# Side-chain swaps in a minibinder against a DUF4375 domain-containing protein

The target was the DUF4375 domain-containing protein from Nocardioides jejuensis.

Target sequence: MTCLDDQMRVVAALSMTAVLSVTACSGSGKSQQTPSDSTPTAASIDSVTPMPTDDAWDLYERLGDGDRSALSTRQQAVFAICDLRQEVNSGGFDSYFRSWGGDTAQVALVALPEALGDSWAALLQEAMRTLGPQYPADADARSDLLEDRDVIAELNELDSRLYELEEATDADDRVNAYLAAAP

Starting binder sequence: GPDIFVLDIEPDRLTLYRNDEYVGTRDLDPEDGPIHRLVFDLPDGFVVIILLIREGDETYVTIVQLPNN

Co-folded model of the target and the binder:
């Protein structure tokens, strides 16, 4: 057997109520999850069922600011994509990363290939990489990195590429279809 | 406490462990392009989603754990 593996090992510590990512072949052992509220989480395996007439933006406007931990995987992915689209289209990636909307970037990233396509995922990954090899879950940490790094021109260029993807993609329709698809 | 995930990434496959227990292996077929989305169901009602992106000599990995439904 002559197969020599260039094996890479990534170690990640994930809470059951939190989301974490590791980029650039680095392990992420840091827990940067939002602290649990004192309210007990209902042990429902079902997420809040959308109203039959709700589209993704309707559901997002109603439930997006609340506790998302009881939502289905697909609903959480849709809300993360809504966070991305809302913030970047209004204030660019700089605004997205500085706000708590950027807290869900990793959830958006893993959903984008299926929901909107590989070009969307690649673009978001490029934007996240401007913050360094590991994407901080905390908005204050992201803001500190942006103040220390000279990436404004790069982020403006990435904003333009997202606007081009929005023009080339009927993202509302595709996100609605993604939301409606059962797991 | 938190779960400890280990991702053993080889040129043609990814193997996932959770708290030293084998979860699964997925092929990384280069014909699928540089982006690989891998889904692993966990026995306690969660799903792990891994996005692996290869660009030149670099490999970027994102792992999320979400409730299964």
């Amino acid at each position: 057997m002559t197969c020599l593996d260039d094996q890479m090992r990534v170690v990640a510590a994930l809470s059951m109520t939190a989301v974490l990512s590791v980029t650039a072949c680095s392990g992420s052992g840091k827990s940067q999850q939002t602290p649990s509220d004192s309210t007990p989480t209902a042990a429902s395996i079902d997420s809040v069922t959308p109203m039959p007439t709700d589209d993704a933006w309707d559901l997002y406007e109603r439930l997006g600011d609340g506790d998302r931990s009881a939502l289905s995987t697909r609903q959480q992915a849709v809300f993360a994509i809504c966070d991305l689209r809302q913030e970047v289209n209004s204030g660019g990636f700089d605004s997205y990363f500085r706000s708590w909307g950027g807290d869900t970037a990793q959830v958006a990233l893993v959903a984008l290939p299926e929901a909107l396509g590989d070009s969307w995922a690649a673009l978001l990954q490029e934007a996240m990489r401007t913050l360094g090899p590991q994407y901080p879950a905390d908005a204050d940490a992201r803001s500190d990195l942006l103040e220390d790094r000279d990436v404004i021109a790069e982020l403006n260029e990435l904003d333009s590429r997202l606007y081009e993807l929005e023009e080339a993609t009927d993202a509302d329709d595709r996100v609605n279809a993604y939301l409606a698809a059962a797991p | 406490g938190p779960d400890i995930f280990v991702l053993d990434i080889e040129p043609d496959r990814l193997t996932l462990y959770r708290n030293d227990e084998y979860v699964g292996t997925r092929d990384l077929d280069p014909e699928d392009g540089p982006i690989h989305r891998l889904v692993f169901d966990l026995p306690d009602g969660f799903v792990v989603i891994i996005l692996l992106i290869r660009e030149g000599d670099e490999t970027y990995v994102t792992i999320v754990q979400l409730p299964n439904n």

Every structure and effect described here was computed, and none was measured.

## The binder's strands and their neighbors

The first trial modeled I63D, which appeared to impair binding severely. I63, in the binder's sixth strand, had rested against target L14, and with aspartate there the complex could not be modeled reliably. A charge is probably costly to bury beside that leucine. The starting sequence remained the best design so far.

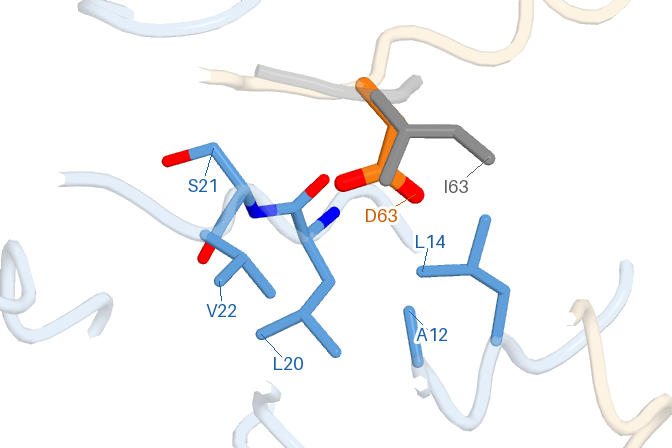
I63D laid onto the earlier design's pose near target A12, L14 and V22, with the old side chain gray, the new one orange and target residues blue. Here and below, any dashes link polar atoms that lie close in one sampled model; the text counts only contacts that most of the models share.

Were the binder to take on Y60L+L66Q, the predicted result would be a large loss of binding. In the sixth strand, Y60 had contacted target T23, Q125 and R129, hydrogen-bonding to the arginine, whereas leucine retained only Q125. L66 had lain against target T73 and V107, but glutamine merely grazed M16 and T73. The binder shifted, and although its N69 gained a hydrogen bond to target T73, the lost packing at either position could explain the decline.

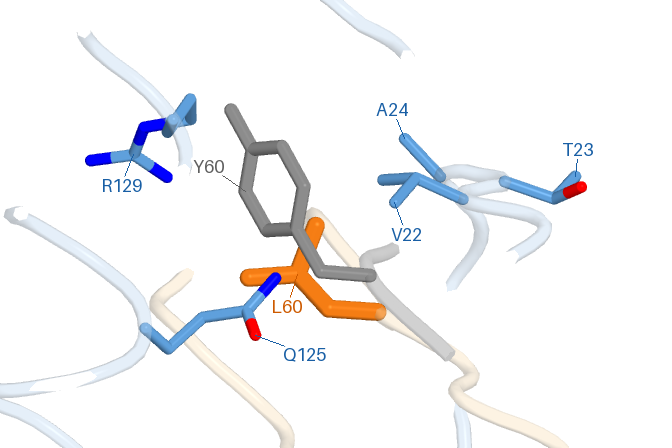
Y60L with target T23, Q125 and R129.

D3A+F5Y was evaluated next, and the computed call was neutral. Both positions, in the binder's first strand, kept their backbone hydrogen bonds, position 3 to target L14 and position 5 to target A12. Tyrosine also covered L14 as phenylalanine had. Pairing through the main chain plausibly made these swaps easy to accommodate, but they were not retained.

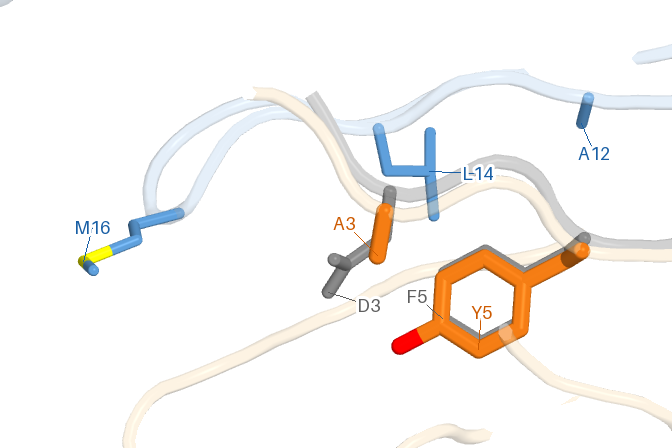
D3A+F5Y with target A12, L14 and M16.

Within the binder, E10V did little to alter predicted affinity and was set aside. Glutamate and valine both leaned on target Q7 at the end of the first strand, suggesting that this contact did not need a charge.

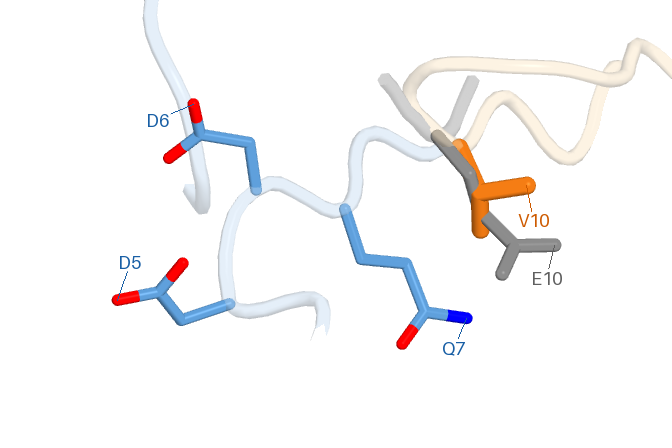
E10V with target D5, D6 and Q7.

The Y60F variant was predicted to bind about as well as the starting design. Phenylalanine gave up the hydrogen bond to target R129 and the contact with T23, but still lay against Q125 and R129. The ring therefore seemed sufficient without the hydroxyl, though the swap was not kept.

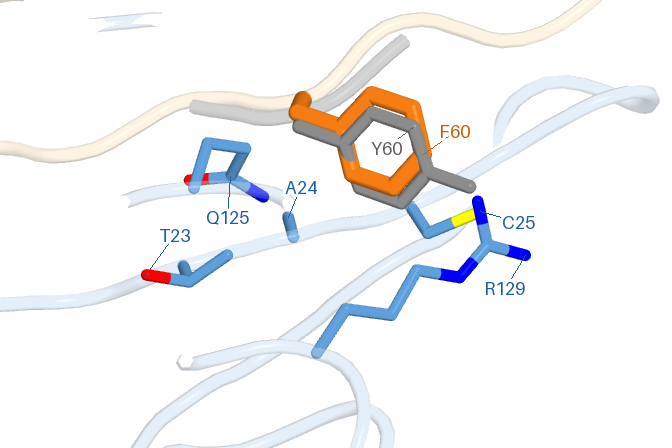
Y60F with target T23, Q125 and R129.

Applied to the best design so far, F46I was binding-neutral in the model. F46, in the fifth strand, had touched target M16, while isoleucine found no lasting partner. That contact apparently contributed little, and the design stayed as it was.

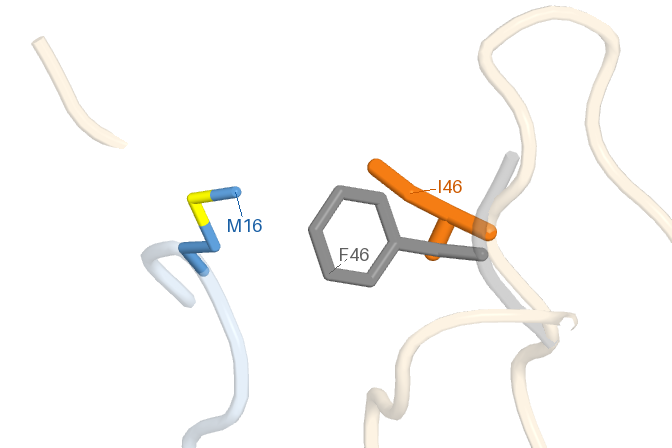
F46I with target M16.

## The target's helical face and the binder's tail

The swap modeled next was L51F, and it appeared to weaken binding greatly. L51, in the fifth strand, had nestled against L109, V110 and P113 on the target's helical face. The variant had no dependable bound arrangement. Phenylalanine is also hydrophobic, so the difficulty was probably one of shape, with a rigid ring fitting poorly where leucine had sat.

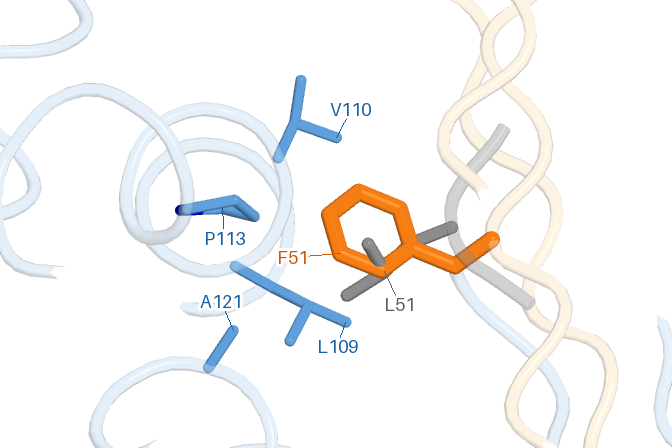
L51F with target L109, V110, P113 and A121.

With F5Y+L38A, the expected result was an improvement in binding, and the pair was carried forward. Y5 preserved the backbone bond to target A12 and the packing against L14. Position 38, in the fourth strand, had no persistent target contact as either leucine or alanine. Elsewhere, the binder's terminal N69 gained a hydrogen bond to the backbone of target S69 and a contact with A70. The benefit may have been indirect, and neither swap was tested alone.

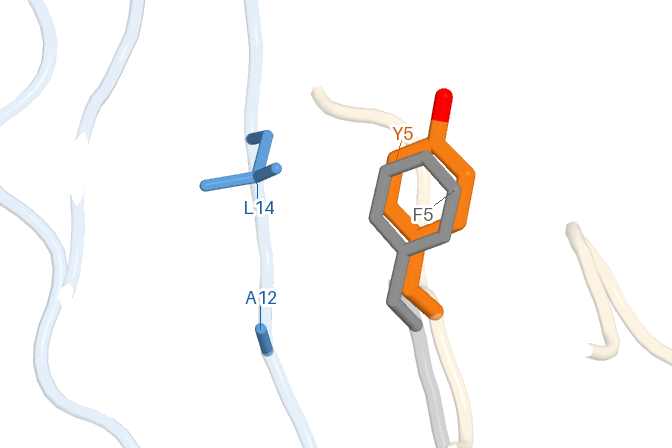
F5Y with target A12 and L14.

L66F was evaluated on this new background, and the prediction was unfavorable. Phenylalanine kept leucine's contacts with target T73 and V107 and added Q76. However, binder V47 lost its contact with target T73, P67 lost its backbone hydrogen bond to the same residue, and N69 lost its bond to target S69. The larger ring seemed to gain local contact by displacing its neighbors, and it was not adopted.

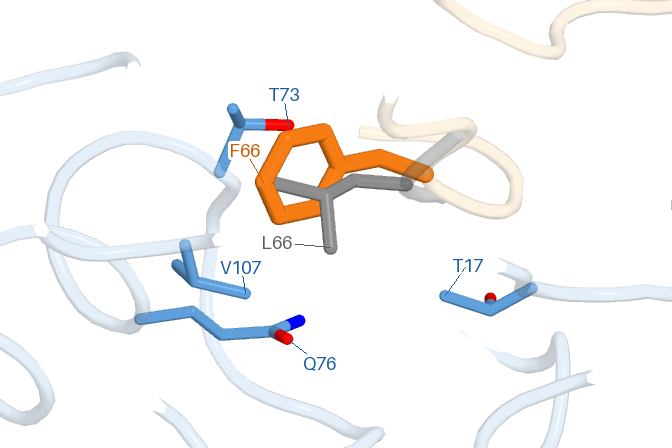
L66F with target T73, Q76 and V107.

The I63L change left computed affinity about the same and was not kept. In the best design so far, I63 only brushed target V10, A12, L14 and A18. Leucine settled against L14, while binder N69 lost a hydrogen bond to the backbone of target L71. Together with I63D, this suggested that hydrophobic character mattered more here than exact branching.

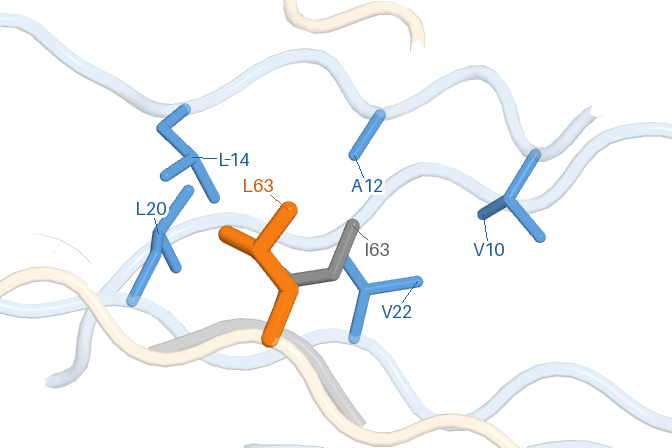
I63L with target V10, A12, L14, L20 and V22.

For L51V+V61L, the interface was predicted to bind far worse, and no convincing complex emerged. Valine shortened the side chain that had met target L109, V110 and P113. Leucine enlarged position 61 in the sixth strand, which had been in faint contact with target M8, V10, L20 and V22. A gap at the former site or crowding at the latter could have been responsible.

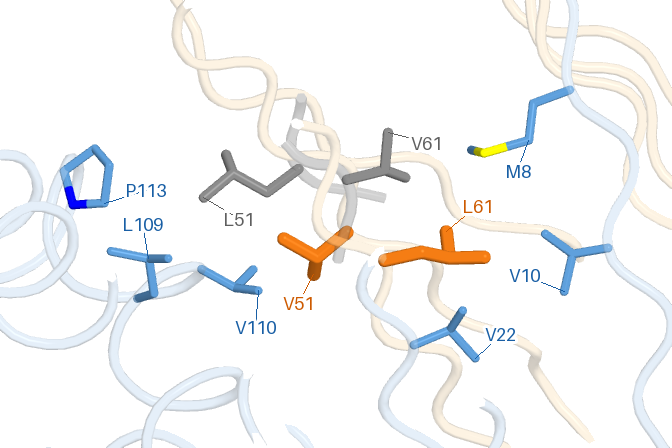
L51V+V61L with target M8, V10, V22, L109, V110 and P113.

Applied to the best design so far, I9E+N69A was predicted to be neutral and was not retained. E9 preserved both the backbone bond and the packing that isoleucine had made with target M8. In the tail, A69 still touched target A70 but lost the hydrogen bonds to the backbones of S69 and L71. Binder V61 gained contact with target V10, and P67 with target S69. The asparagine's bonds thus seemed dispensable or readily offset.

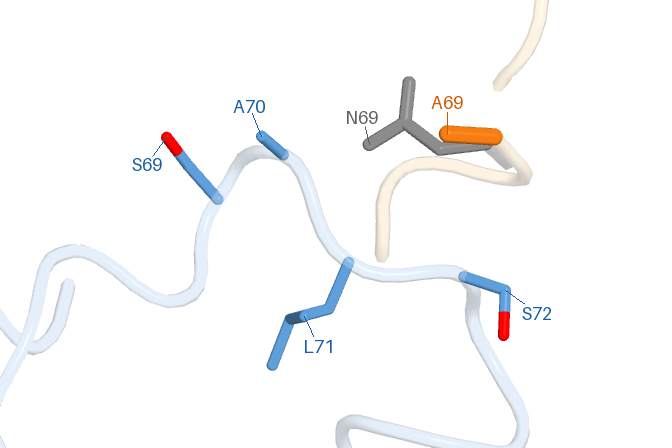
N69A with target S69, A70, L71 and S72.

When L51Y+D57K was modeled, binding appeared to fall sharply, and the binder could not be placed with confidence. D57 lay in a loop without regular target contact, whereas tyrosine brought a bulky ring and a hydroxyl to the nonpolar patch of target L109, V110 and P113. The resemblance to L51F pointed toward position 51, although an effect of the charge reversal could not be excluded.

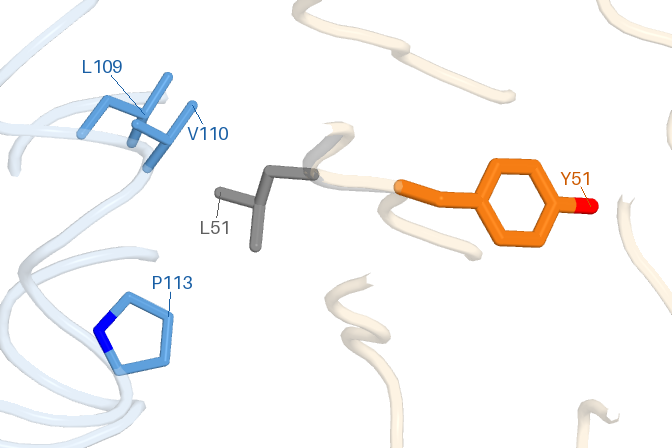
L51Y laid onto the earlier design's pose near target L109, V110 and P113.

## Polar contacts around the hydrophobic patch

Were the binder to take on R37Q, the modeled result would be better binding, and this variant became the best design so far. In the fourth strand, R37 had hydrogen-bonded to the backbone of target V110 and formed a salt bridge with E114. Glutamine kept only the backbone bond. The contacts alone did not explain the gain, but a shorter, neutral donor may pay less in lost flexibility and hydration, and exposed salt bridges often contribute little.

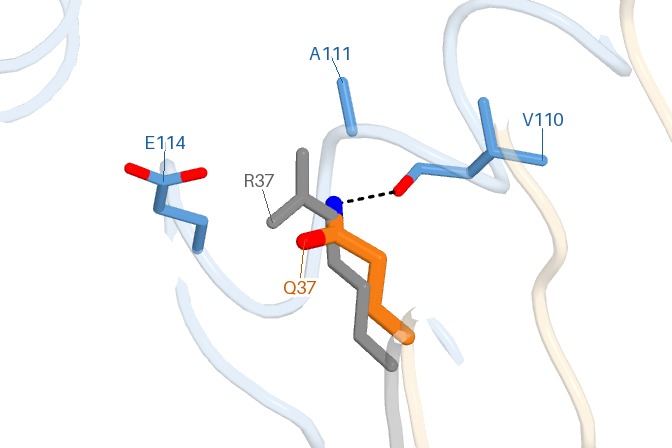
R37Q with target V110, A111 and E114.

E55D+T59S was then evaluated, with a neutral prediction, and was left behind. The shorter aspartate in the fifth strand scarcely reached target R129, with which E55 had formed a salt bridge. In the sixth strand, S59 kept threonine's contact with target M8 and added a backbone bond to A24. These changes may have canceled, or both may have been minor.

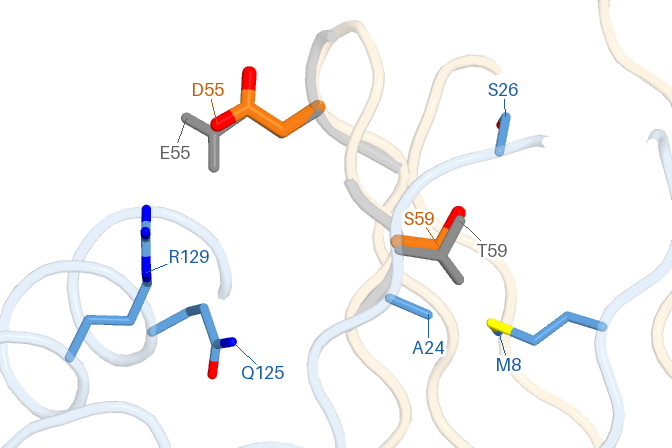
E55D+T59S with target M8, A24 and R129.

Within the binder, L7M+L66N greatly decreased predicted affinity and left the binding mode uncertain. L7, in the first strand, had paired with target V10 through its backbone, which methionine could in principle also do. L66 had lain against target V107, a nonpolar partner poorly suited to a short amide. This echoed the variant containing L66Q, but neither polar swap was tested alone.

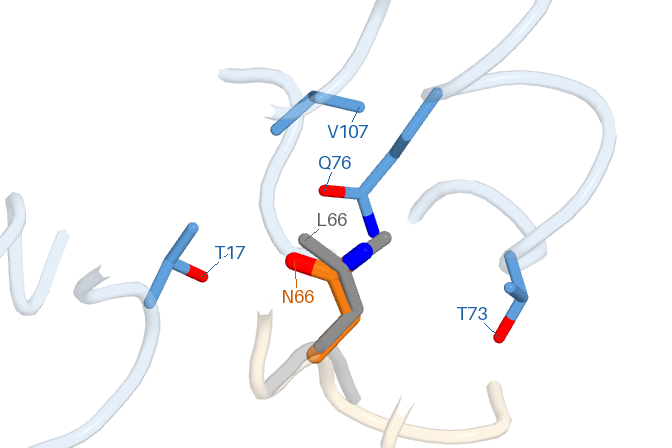
L66N laid onto the earlier design's pose near target T73, Q76 and V107.

For L16A+Q65N, the interface was predicted to bind better, and both swaps were carried forward. Binder position 16, in the second strand, had no sustained target contact before or after. In the sixth strand, Q65 had rested on target L14, which asparagine hardly reached. Elsewhere, binder L7 gained packing against target V10, P67 a backbone hydrogen bond to target Q76, and N68 a hydrogen bond to target T73, while N69 lost its bond to target L71. The smaller side chains may have let the binder seat more closely, though their contributions could not be separated.

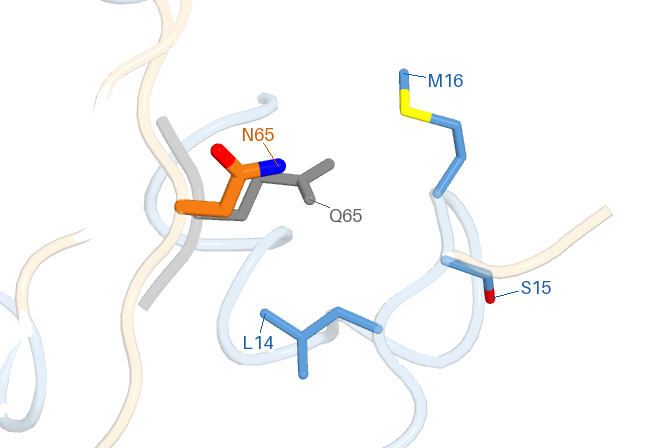
Q65N with target L14, S15 and M16.

Applied to the best design so far, Y60F+N68L strongly disfavored binding in the model. F60 again stayed against target Q125 and R129 without the hydrogen bond. In the tail, leucine could not reproduce the N68 hydrogen bond to target T73 and made only glancing contact. Binder P67 also lost its contact with target S69 and its bond to Q76, and N69 lost its bond to target S69. Since Y60F alone had been neutral on an earlier background, N68L was the likelier cause.

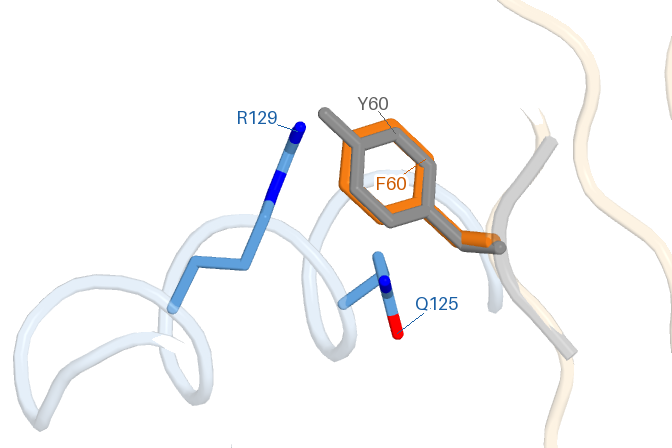
Y60F with target Q125 and R129.

## What the target wants from a binder

The best design overall carried F5Y+L16A+R37Q+L38A+Q65N. It was predicted to bind far better than the starting design, with a confidently modeled interface.

Final binder sequence: GPDIYVLDIEPDRLTAYRNDEYVGTRDLDPEDGPIHQAVFDLPDGFVVIILLIREGDETYVTIVNLPNN

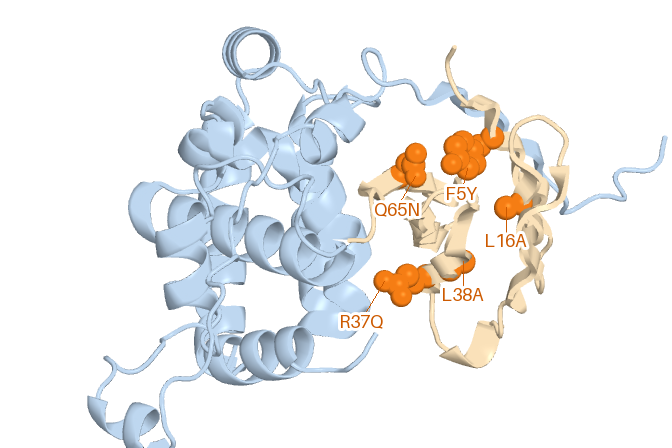
The final complex, with the target pale blue, the binder pale orange and side chains that differ from the start shown as orange spheres.

The predictions favored a binder strand whose positions 3, 5, 7 and 9 paired with the backbones of target L14, A12, V10 and M8. This strand tolerated several side-chain changes, and both residues modeled at position 5 were aromatics that covered target L14.

Side-chain packing was more selective. Binder I49, L51, T62, V64 and L66 covered the helical face around target V107, L109, V110 and P113. The models favored leucine at 51 and 66, isoleucine or leucine at 63 against target L14, and an aromatic ring at 60 against target Q125 and R129. At the rim, they favored glutamine at 37 for the backbone of target V110, and a polar tail with N68 bonding to target T73. Smaller residues at 16, 38 and 65 accompanied predicted gains, though only in paired swaps.

The predictions argued against a negative charge at 63 and aromatic rings at 51 or 66. With less certainty, they also discouraged valine at 51, polar amides at 66, and leucine at 68.